The target was a RelE/StbE family addiction module toxin from Actinomycetes.

Target sequence: MTYRVEFSPSASRQFRKLDGSARRRIQGAIELLQGEPRPSGAKKLVGGDGEWRVRTGDYRIIYEIHDDVLLVLVLAVGHRREIYQRL

Starting nanobody, numbered sequentially along the chain: QVQLVESGGGSVQAGGSLRLSCAASGQTDSIRRLGWFRQAPGKEREGVAALRRYVGKTYYADSVKGRFTVSLDNAKNTVYLQMNSLKPEDTALYYCAARGILRTGRTPFDGYAYWGQGTQVTVSA

A model of the two together, with the target as the first chain:
Amino acid sequence: MTYRVEFSPSASRQFRKLDGSARRRIQGAIELLQGEPRPSGAKKLVGGDGEWRVRTGDYRIIYEIHDDVLLVLVLAVGHRREIYQRL
Amino acid sequence: QVQLVESGGGSVQAGGSLRLSCAASGQTDSIRRLGWFRQAPGKEREGVAALRRYVGKTYYADSVKGRFTVSLDNAKNTVYLQMNSLKPEDTALYYCAARGILRTGRTPFDGYAYWGQGTQVTVSA
């Protein structure tokens, strides 16, 4: 049924810096990941280390999936132009 | 920010061994891959060994395969490079490096953003 979601310390800091509308949008996308962590719009990062990415508007959520414990670990959140600069 | 500090460099005779250490501090949760690079005088910096932090998969330059081993102690945030059967051509300044999430990458040695100051390894004939 449902994956639980945790944020890394880095993702938590990024999330807190977003404005309210961005946070609501990202929260909504994360809630969908709890039901389906590999939606059709998700991509594995090329050359990555198991990271997945989903988009919601101009925002991106980078995460990893732990199927054995039903966990989505959010690694980064942010605007598409800024998210990789913060890593 | 991530800070990396190397140690363990020194001088040895050919055929000898050294173990390099690299302690990571700061926002270490952002680290997804750690690596060792080296630069000999007059040469370009080259990748030596890399390790995917959570999966544990390792990568090596062909010139060091079978002689060098990279490993990680997650509890200490410390990556190691065990260097065996050392040759004079292994003489170089060795750097520890780390990267976070990379948007795209083609090799195990792409996109390293955090670098140590280096530790000298000198191998005498």

All structures and binding effects described here came from computation rather than measurement.

## Mutant 1

R52→I + I101→E came out behind the starting design in the prediction and could not be placed reliably on the target. R52, in CDR2, had formed a salt bridge with target D49, while I101, in CDR3, had rested against target E51, I62 and L75. Losing the ion pair or bringing a carboxylate beside acidic and hydrophobic residues could each have been costly.

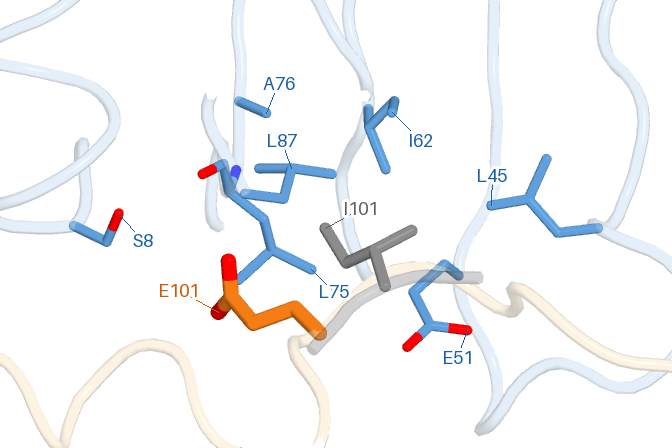
I101→E overlaid on the earlier pose near target E51, I62 and L75, with the old side chain gray, the new one orange and target residues blue. Here and below, any dashes link polar atoms that lie close in one sampled model; the text goes by what most predictions agree on, which may be fewer bonds.

## Mutant 2

R106→S reduced predicted binding and left the binding mode uncertain. This CDR3 arginine had made no lasting contact with the target, so the contacts did not explain the result.

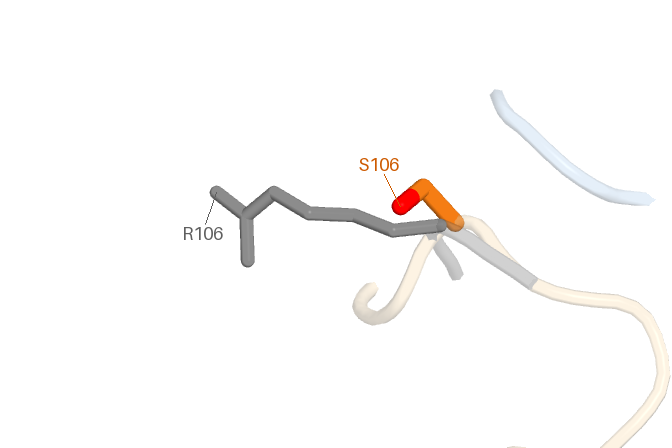
R106→S overlaid on the earlier pose, with no target residue near enough to draw.

## Mutant 3

L102→F + G105→L gave a poorer predicted binder with no dependable pose. In CDR3, L102 had only brushed target L45 and V46, and G105 had made a backbone-to-backbone hydrogen bond with V46. Added bulk at either position may have crowded this target loop.

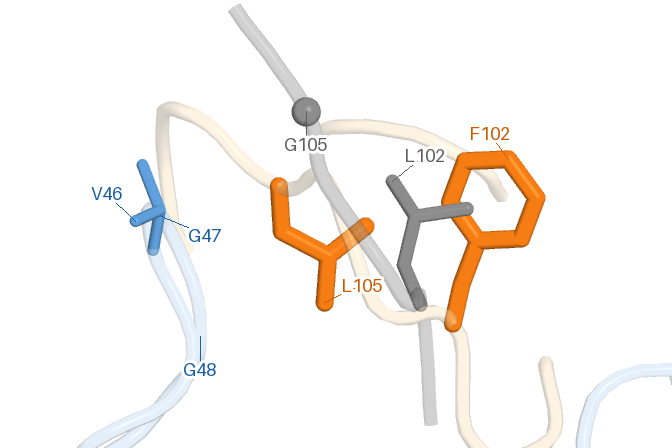
L102→F and G105→L beside target V46, G47 and G48.

## Mutant 4

With R32→S, predicted binding was weaker and the docking unresolved. This CDR1 arginine had formed salt bridges with target E51 and E64 and lain against D49, hydrogen bonding to its backbone. Serine presumably lacked the reach and charge to engage this acidic cluster.

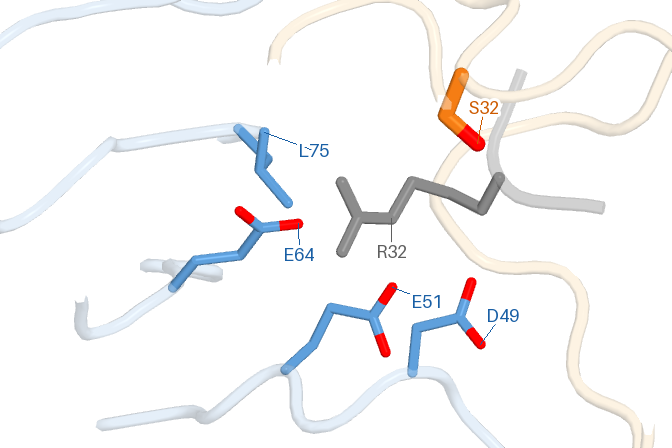
R32→S with target D49, E51, E64 and L75.

## Mutant 5

D29→V + R99→L was predicted to destabilize the complex, and no convincing pose emerged. D29, in CDR1, had touched P9 of a target helix and hydrogen bonded to the side chain and backbone of S10. R99, in CDR3, had paired with target D49. Neither hydrophobic replacement could supply those polar bonds, although their separate costs were unknown.

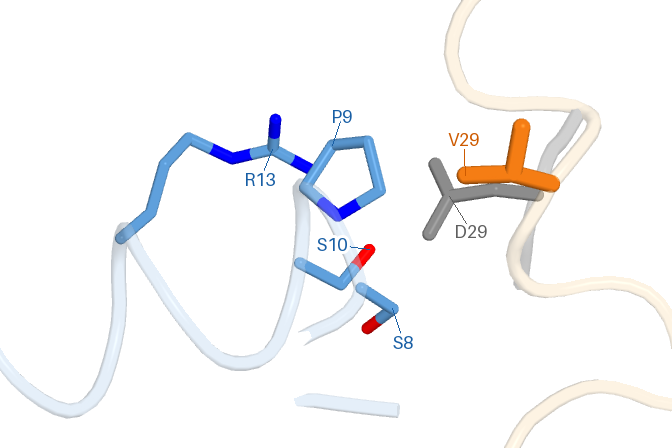
D29→V overlaid on the earlier pose near target P9, S10 and R13.

## Mutant 6

I101→N came out behind in the prediction, without a well-defined complex. The isoleucine had covered I62 and L75 on the target's strands. A polar amide probably suited that patch poorly, since burial would cost it hydrogen bonds to water.

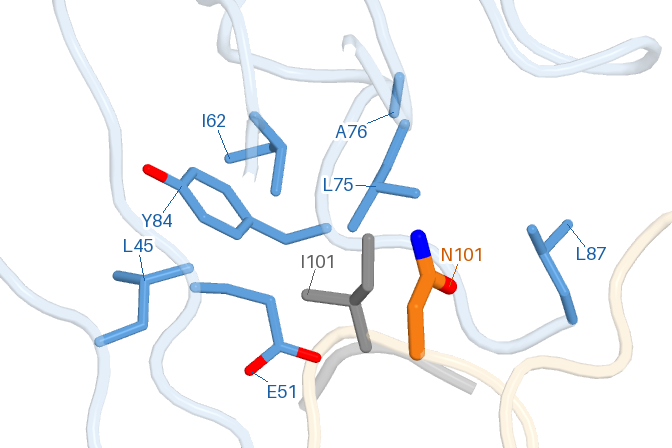
I101→N among target E51, I62 and L75.

## Mutant 7

Predicted binding was reduced by R103→I, which also left the nanobody's placement in doubt. This CDR3 arginine had leaned against target Y84. A shorter, branched side chain might have fitted the ring less well, but that was only a tentative explanation. The starting design remained the running best.

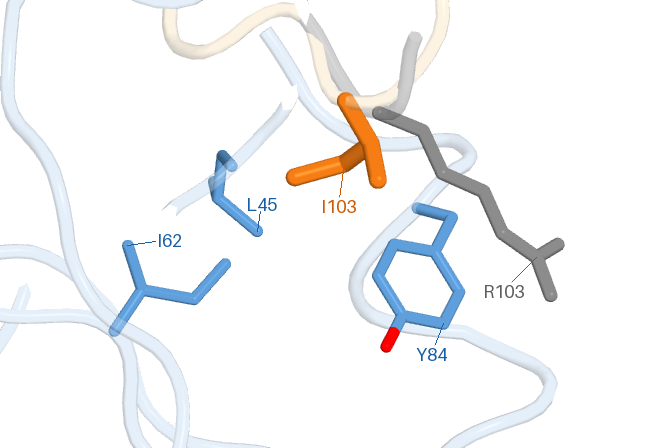
R103→I near target L45, I62 and Y84.

## Mutant 8

L102→G + Y114→A improved predicted binding and became the running best. Where L102 had skimmed target L45 and V46, G102 hydrogen bonded through its backbone to target E51. At the end of CDR3, A114 retained only a light touch on target L87, whose backbone had been hydrogen bonded to Y114.

The pose shifted. Binder V2 met target L87, and binder D29 traded its hydrogen bond to the target S10 side chain for close packing there and a salt bridge with R13. Binder R52 lost its salt bridge with target D49, and binder R103 left target Y84. Removing bulk may have let the nanobody settle differently, though neither substitution could be credited alone.

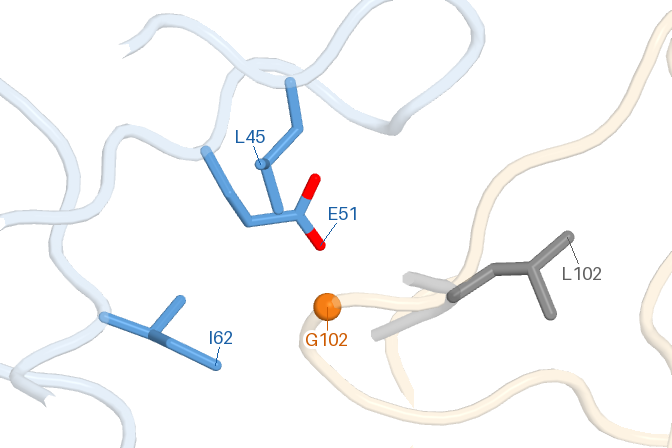
L102→G with target L45, E51 and I62.

## Mutant 9

R33→G was a far poorer predicted binder than the running best, with no trustworthy pose. R33, in CDR1, had lain against target D49 and formed a salt bridge with it. Glycine offered neither interaction, and the other arginines nearby apparently could not compensate.

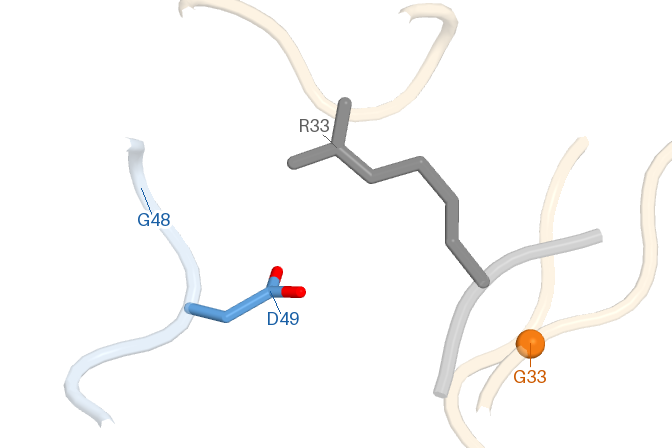
R33→G beside target G48 and D49.

## Mutant 10

Y54→R came out far ahead in the prediction and was carried forward. The CDR2 tyrosine had found no stable partner, whereas arginine reached target E64 and hydrogen bonded to the backbone of I65. A long, positive side chain plausibly suited this acidic stretch of strand.

Elsewhere, binder D29 and S30 hydrogen bonded to target S10, and binder R52 regained its salt bridge with target D49. Binder R103 lost a hydrogen bond to the backbone of target R86.

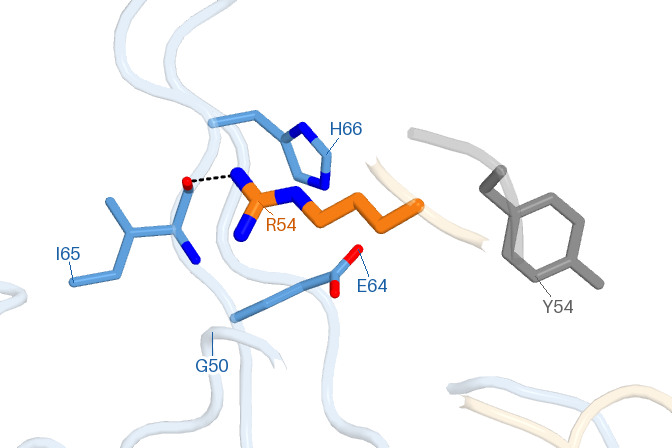
Y54→R with target E64, I65 and H66.

## Mutant 11

Predicted binding was stronger with I101→V, which became the new running best. Valine kept the isoleucine's contacts with target I62 and L75, and binder R54 gained a hydrogen bond to target H66. Unlike glutamate or asparagine, valine preserved the hydrophobic match, and its smaller size perhaps eased the fit.

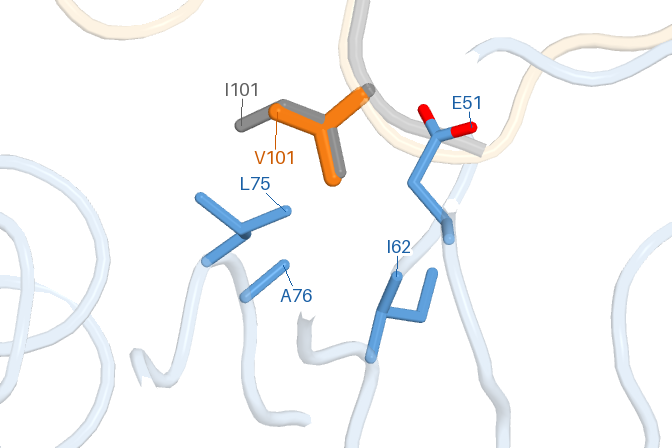
I101→V against target I62 and L75.

## Mutant 12

T104→G was predicted to destabilize the complex. The CDR3 threonine had nestled against target L45, V46 and G47, while glycine merely grazed V46, G47 and G48. Neighboring binder G105 lost its backbone hydrogen bond with target G47, although binder Q27 gained a hydrogen bond to target R13. Threonine probably helped hold the two loops together.

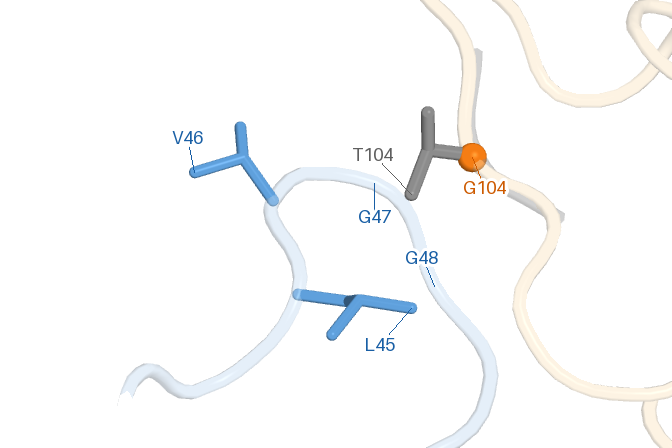
T104→G along target L45, V46, G47 and G48.

## Mutant 13

R32→Y + R33→T fell far behind in the prediction. Y32 contacted target E51 and L75 and hydrogen bonded to E64, but could not reproduce the arginine's salt bridges with the glutamates. T33 made no persistent contact, forfeiting the salt bridge with target D49. Binder Q27 and D29 also lost contacts with the target helix. The combined loss of positive charge was a likely cause.

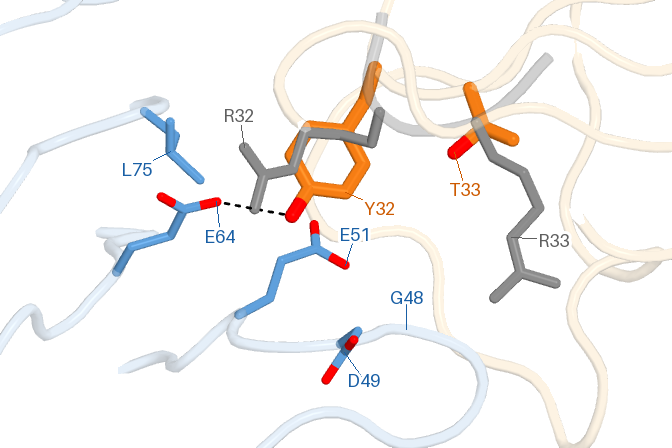
R32→Y and R33→T facing target D49, E51, E64 and L75.

## Mutant 14

R99→G + G102→S made predicted binding much weaker. R99 had bonded to target D49 and the G47 backbone, but G99 only brushed L87. S102 lacked the glycine's backbone hydrogen bond to target E51 and sat loosely by L45 and Y84.

The pose moved, and binder D29 and S30 lost polar bonds to the target helix. New bonds from binder Q27, R32 and R52 evidently did not make up the difference, and either substitution could have been responsible.

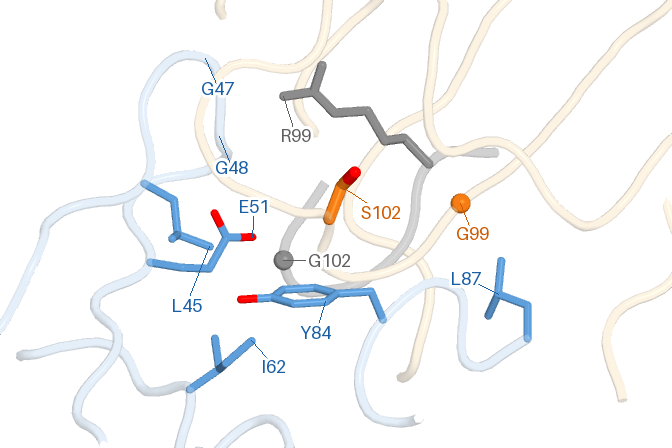
R99→G and G102→S near target L45, G47, E51, Y84 and L87.

## Mutant 15

R99→Y greatly reduced predicted binding. Tyrosine kept the hydrogen bond to the target G47 backbone but lost the salt bridge with D49. Binder T104 and G105 also lost their contacts with target G47, while binder R33 gained a hydrogen bond there. Preserving the arginine's hydrogen bond without its charge and shape was apparently insufficient.

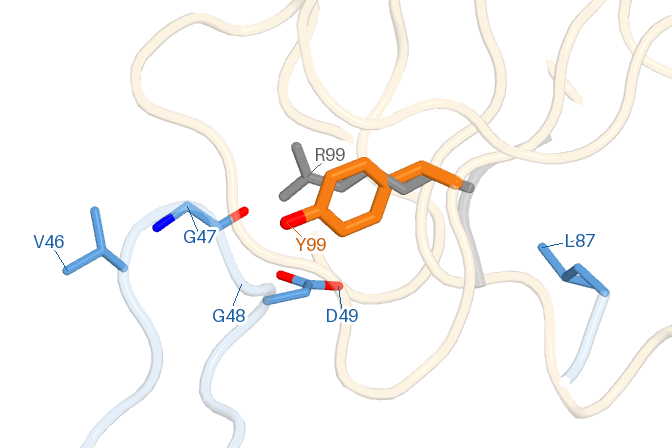
R99→Y beside target G47, G48 and D49.

## Mutant 16

R32→G was predicted to destabilize the complex severely. Glycine scarcely reached target D49, and the salt bridges with E51 and E64 and the contact with L75 disappeared. Binder R54, V101 and A114 lost contacts with target H66, I62 and L87, respectively, although binder R33 and R103 found new hydrogen bonds. Like the serine result, this suggested that R32 anchored the surrounding interface.

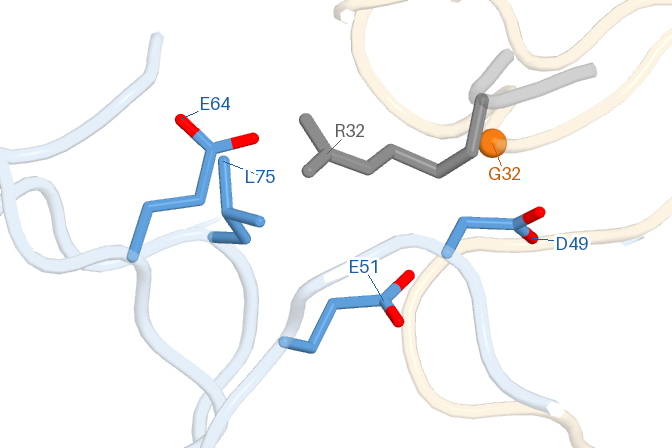
R32→G with target D49, E51, E64 and L75.

## Mutant 17

R99→H gave a much poorer predicted binder. Histidine, shorter and mostly uncharged at neutral pH, kept neither bond to target G47 or D49 and only grazed L87. Binder R33 exchanged its salt bridge with target D49 for a hydrogen bond to the G47 backbone. R99 thus seemed to help organize this region as well as supply charge.

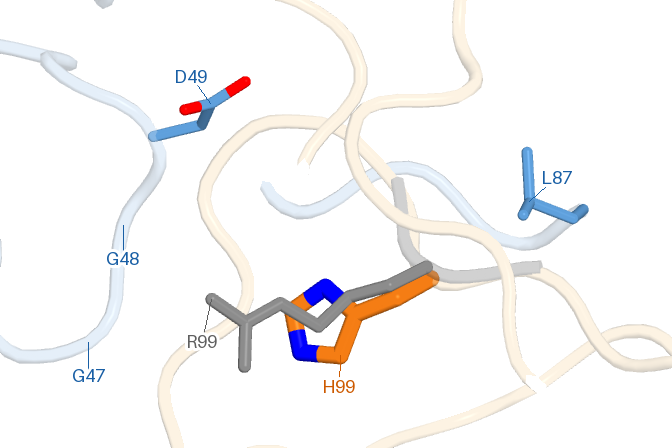
R99→H near target G47, D49 and L87.

## Mutant 18

With A98→V + G105→L, predicted binding was sharply reduced. At the base of CDR3, V98 lost the alanine's faint contact with target L87. L105 pressed against target G47 and G48 but lacked the glycine's backbone hydrogen bond with G47. Amid other rearrangements, binder V2 left target L87 and binder S30 lost its bond to target S10. Leucine may have obstructed the backbone pairing, though G105→L was never tested alone.

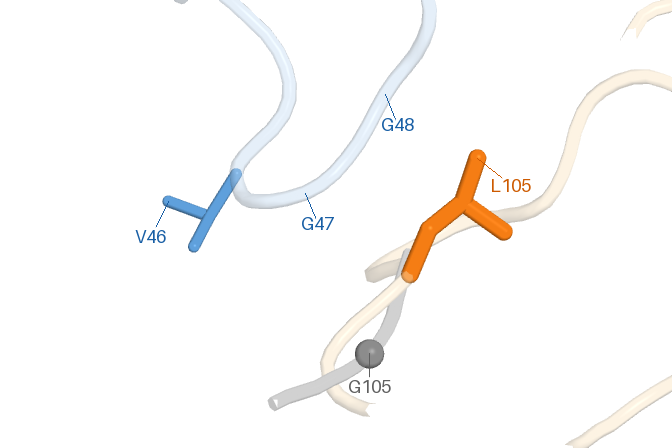
G105→L against target V46, G47 and G48.

## Mutant 19

G102→N came out far behind in the prediction. Asparagine lost the backbone hydrogen bond to target E51 and made only glancing contacts with L45, V46 and Y84. Binder R99 lost its salt bridge with target D49, and binder R54 its bond to target H66. Binder R103 returned to target Y84 without rescuing the result. Leucine, serine and asparagine at 102 all lacked the E51 bond, suggesting that it depended on glycine's small size or backbone freedom.

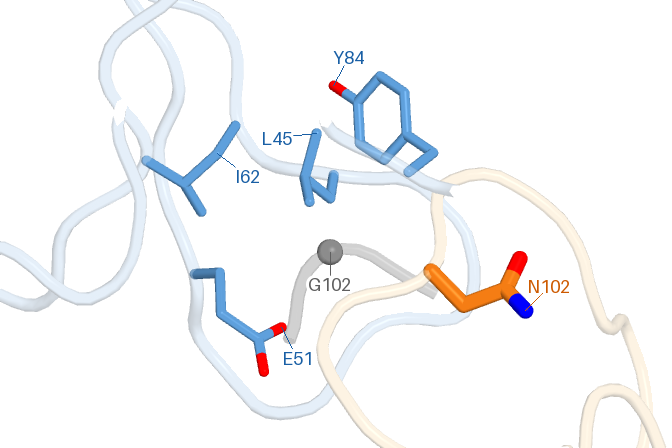
G102→N among target L45, E51, I62 and Y84.

## What the predictions favored

The best design overall was mutant 11, carrying Y54→R + I101→V + L102→G + Y114→A. It was a far better predicted binder than the starting design, and its interface was modelled with confidence.

Final sequence: QVQLVESGGGSVQAGGSLRLSCAASGQTDSIRRLGWFRQAPGKEREGVAALRRRVGKTYYADSVKGRFTVSLDNAKNTVYLQMNSLKPEDTALYYCAARGVGRTGRTPFDGYAAWGQGTQVTVSA

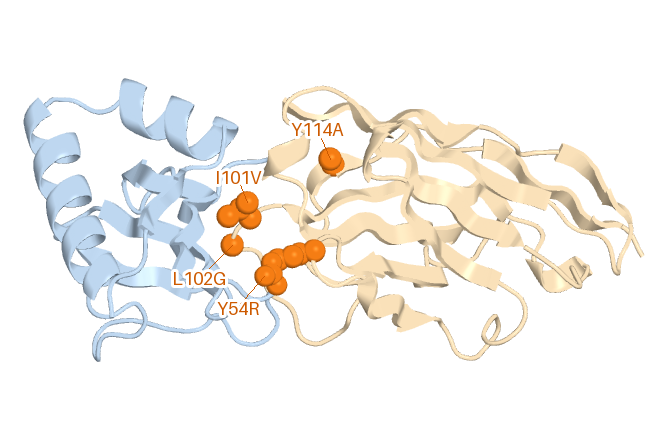
The final complex, with the target pale blue, the binder pale orange and side chains that differ from the start as orange spheres.

Above all, the predictions favored arginines facing the target's acidic residues. Binder R33, R52 and R99 converged on target D49, binder R32 bridged target E51 and E64, and binder R54 engaged target E64 and H66. The evidence was firmest at 32, 33, 54 and 99, where single substitutions isolated the effect.

They also favored a compact CDR3, with a small hydrophobic valine at 101 against target I62 and L75, glycine at 102 bonding to target E51, and T104 and G105 fitted along the target loop around G47. At the edges, polar binder residues Q27, D29 and S30 met the target helix at P9, S10 and R13, while small nonpolar V2 and A114 touched target L87, though none of these was tested alone.

The changes to avoid, by these predictions, were replacing the interface arginines with neutral residues, putting a polar group at 101, adding a side chain at 102, removing the one at 104 and, less certainly, adding bulk at 105. Binder R103 and R106 also appeared worth keeping, although the final contacts did not show why.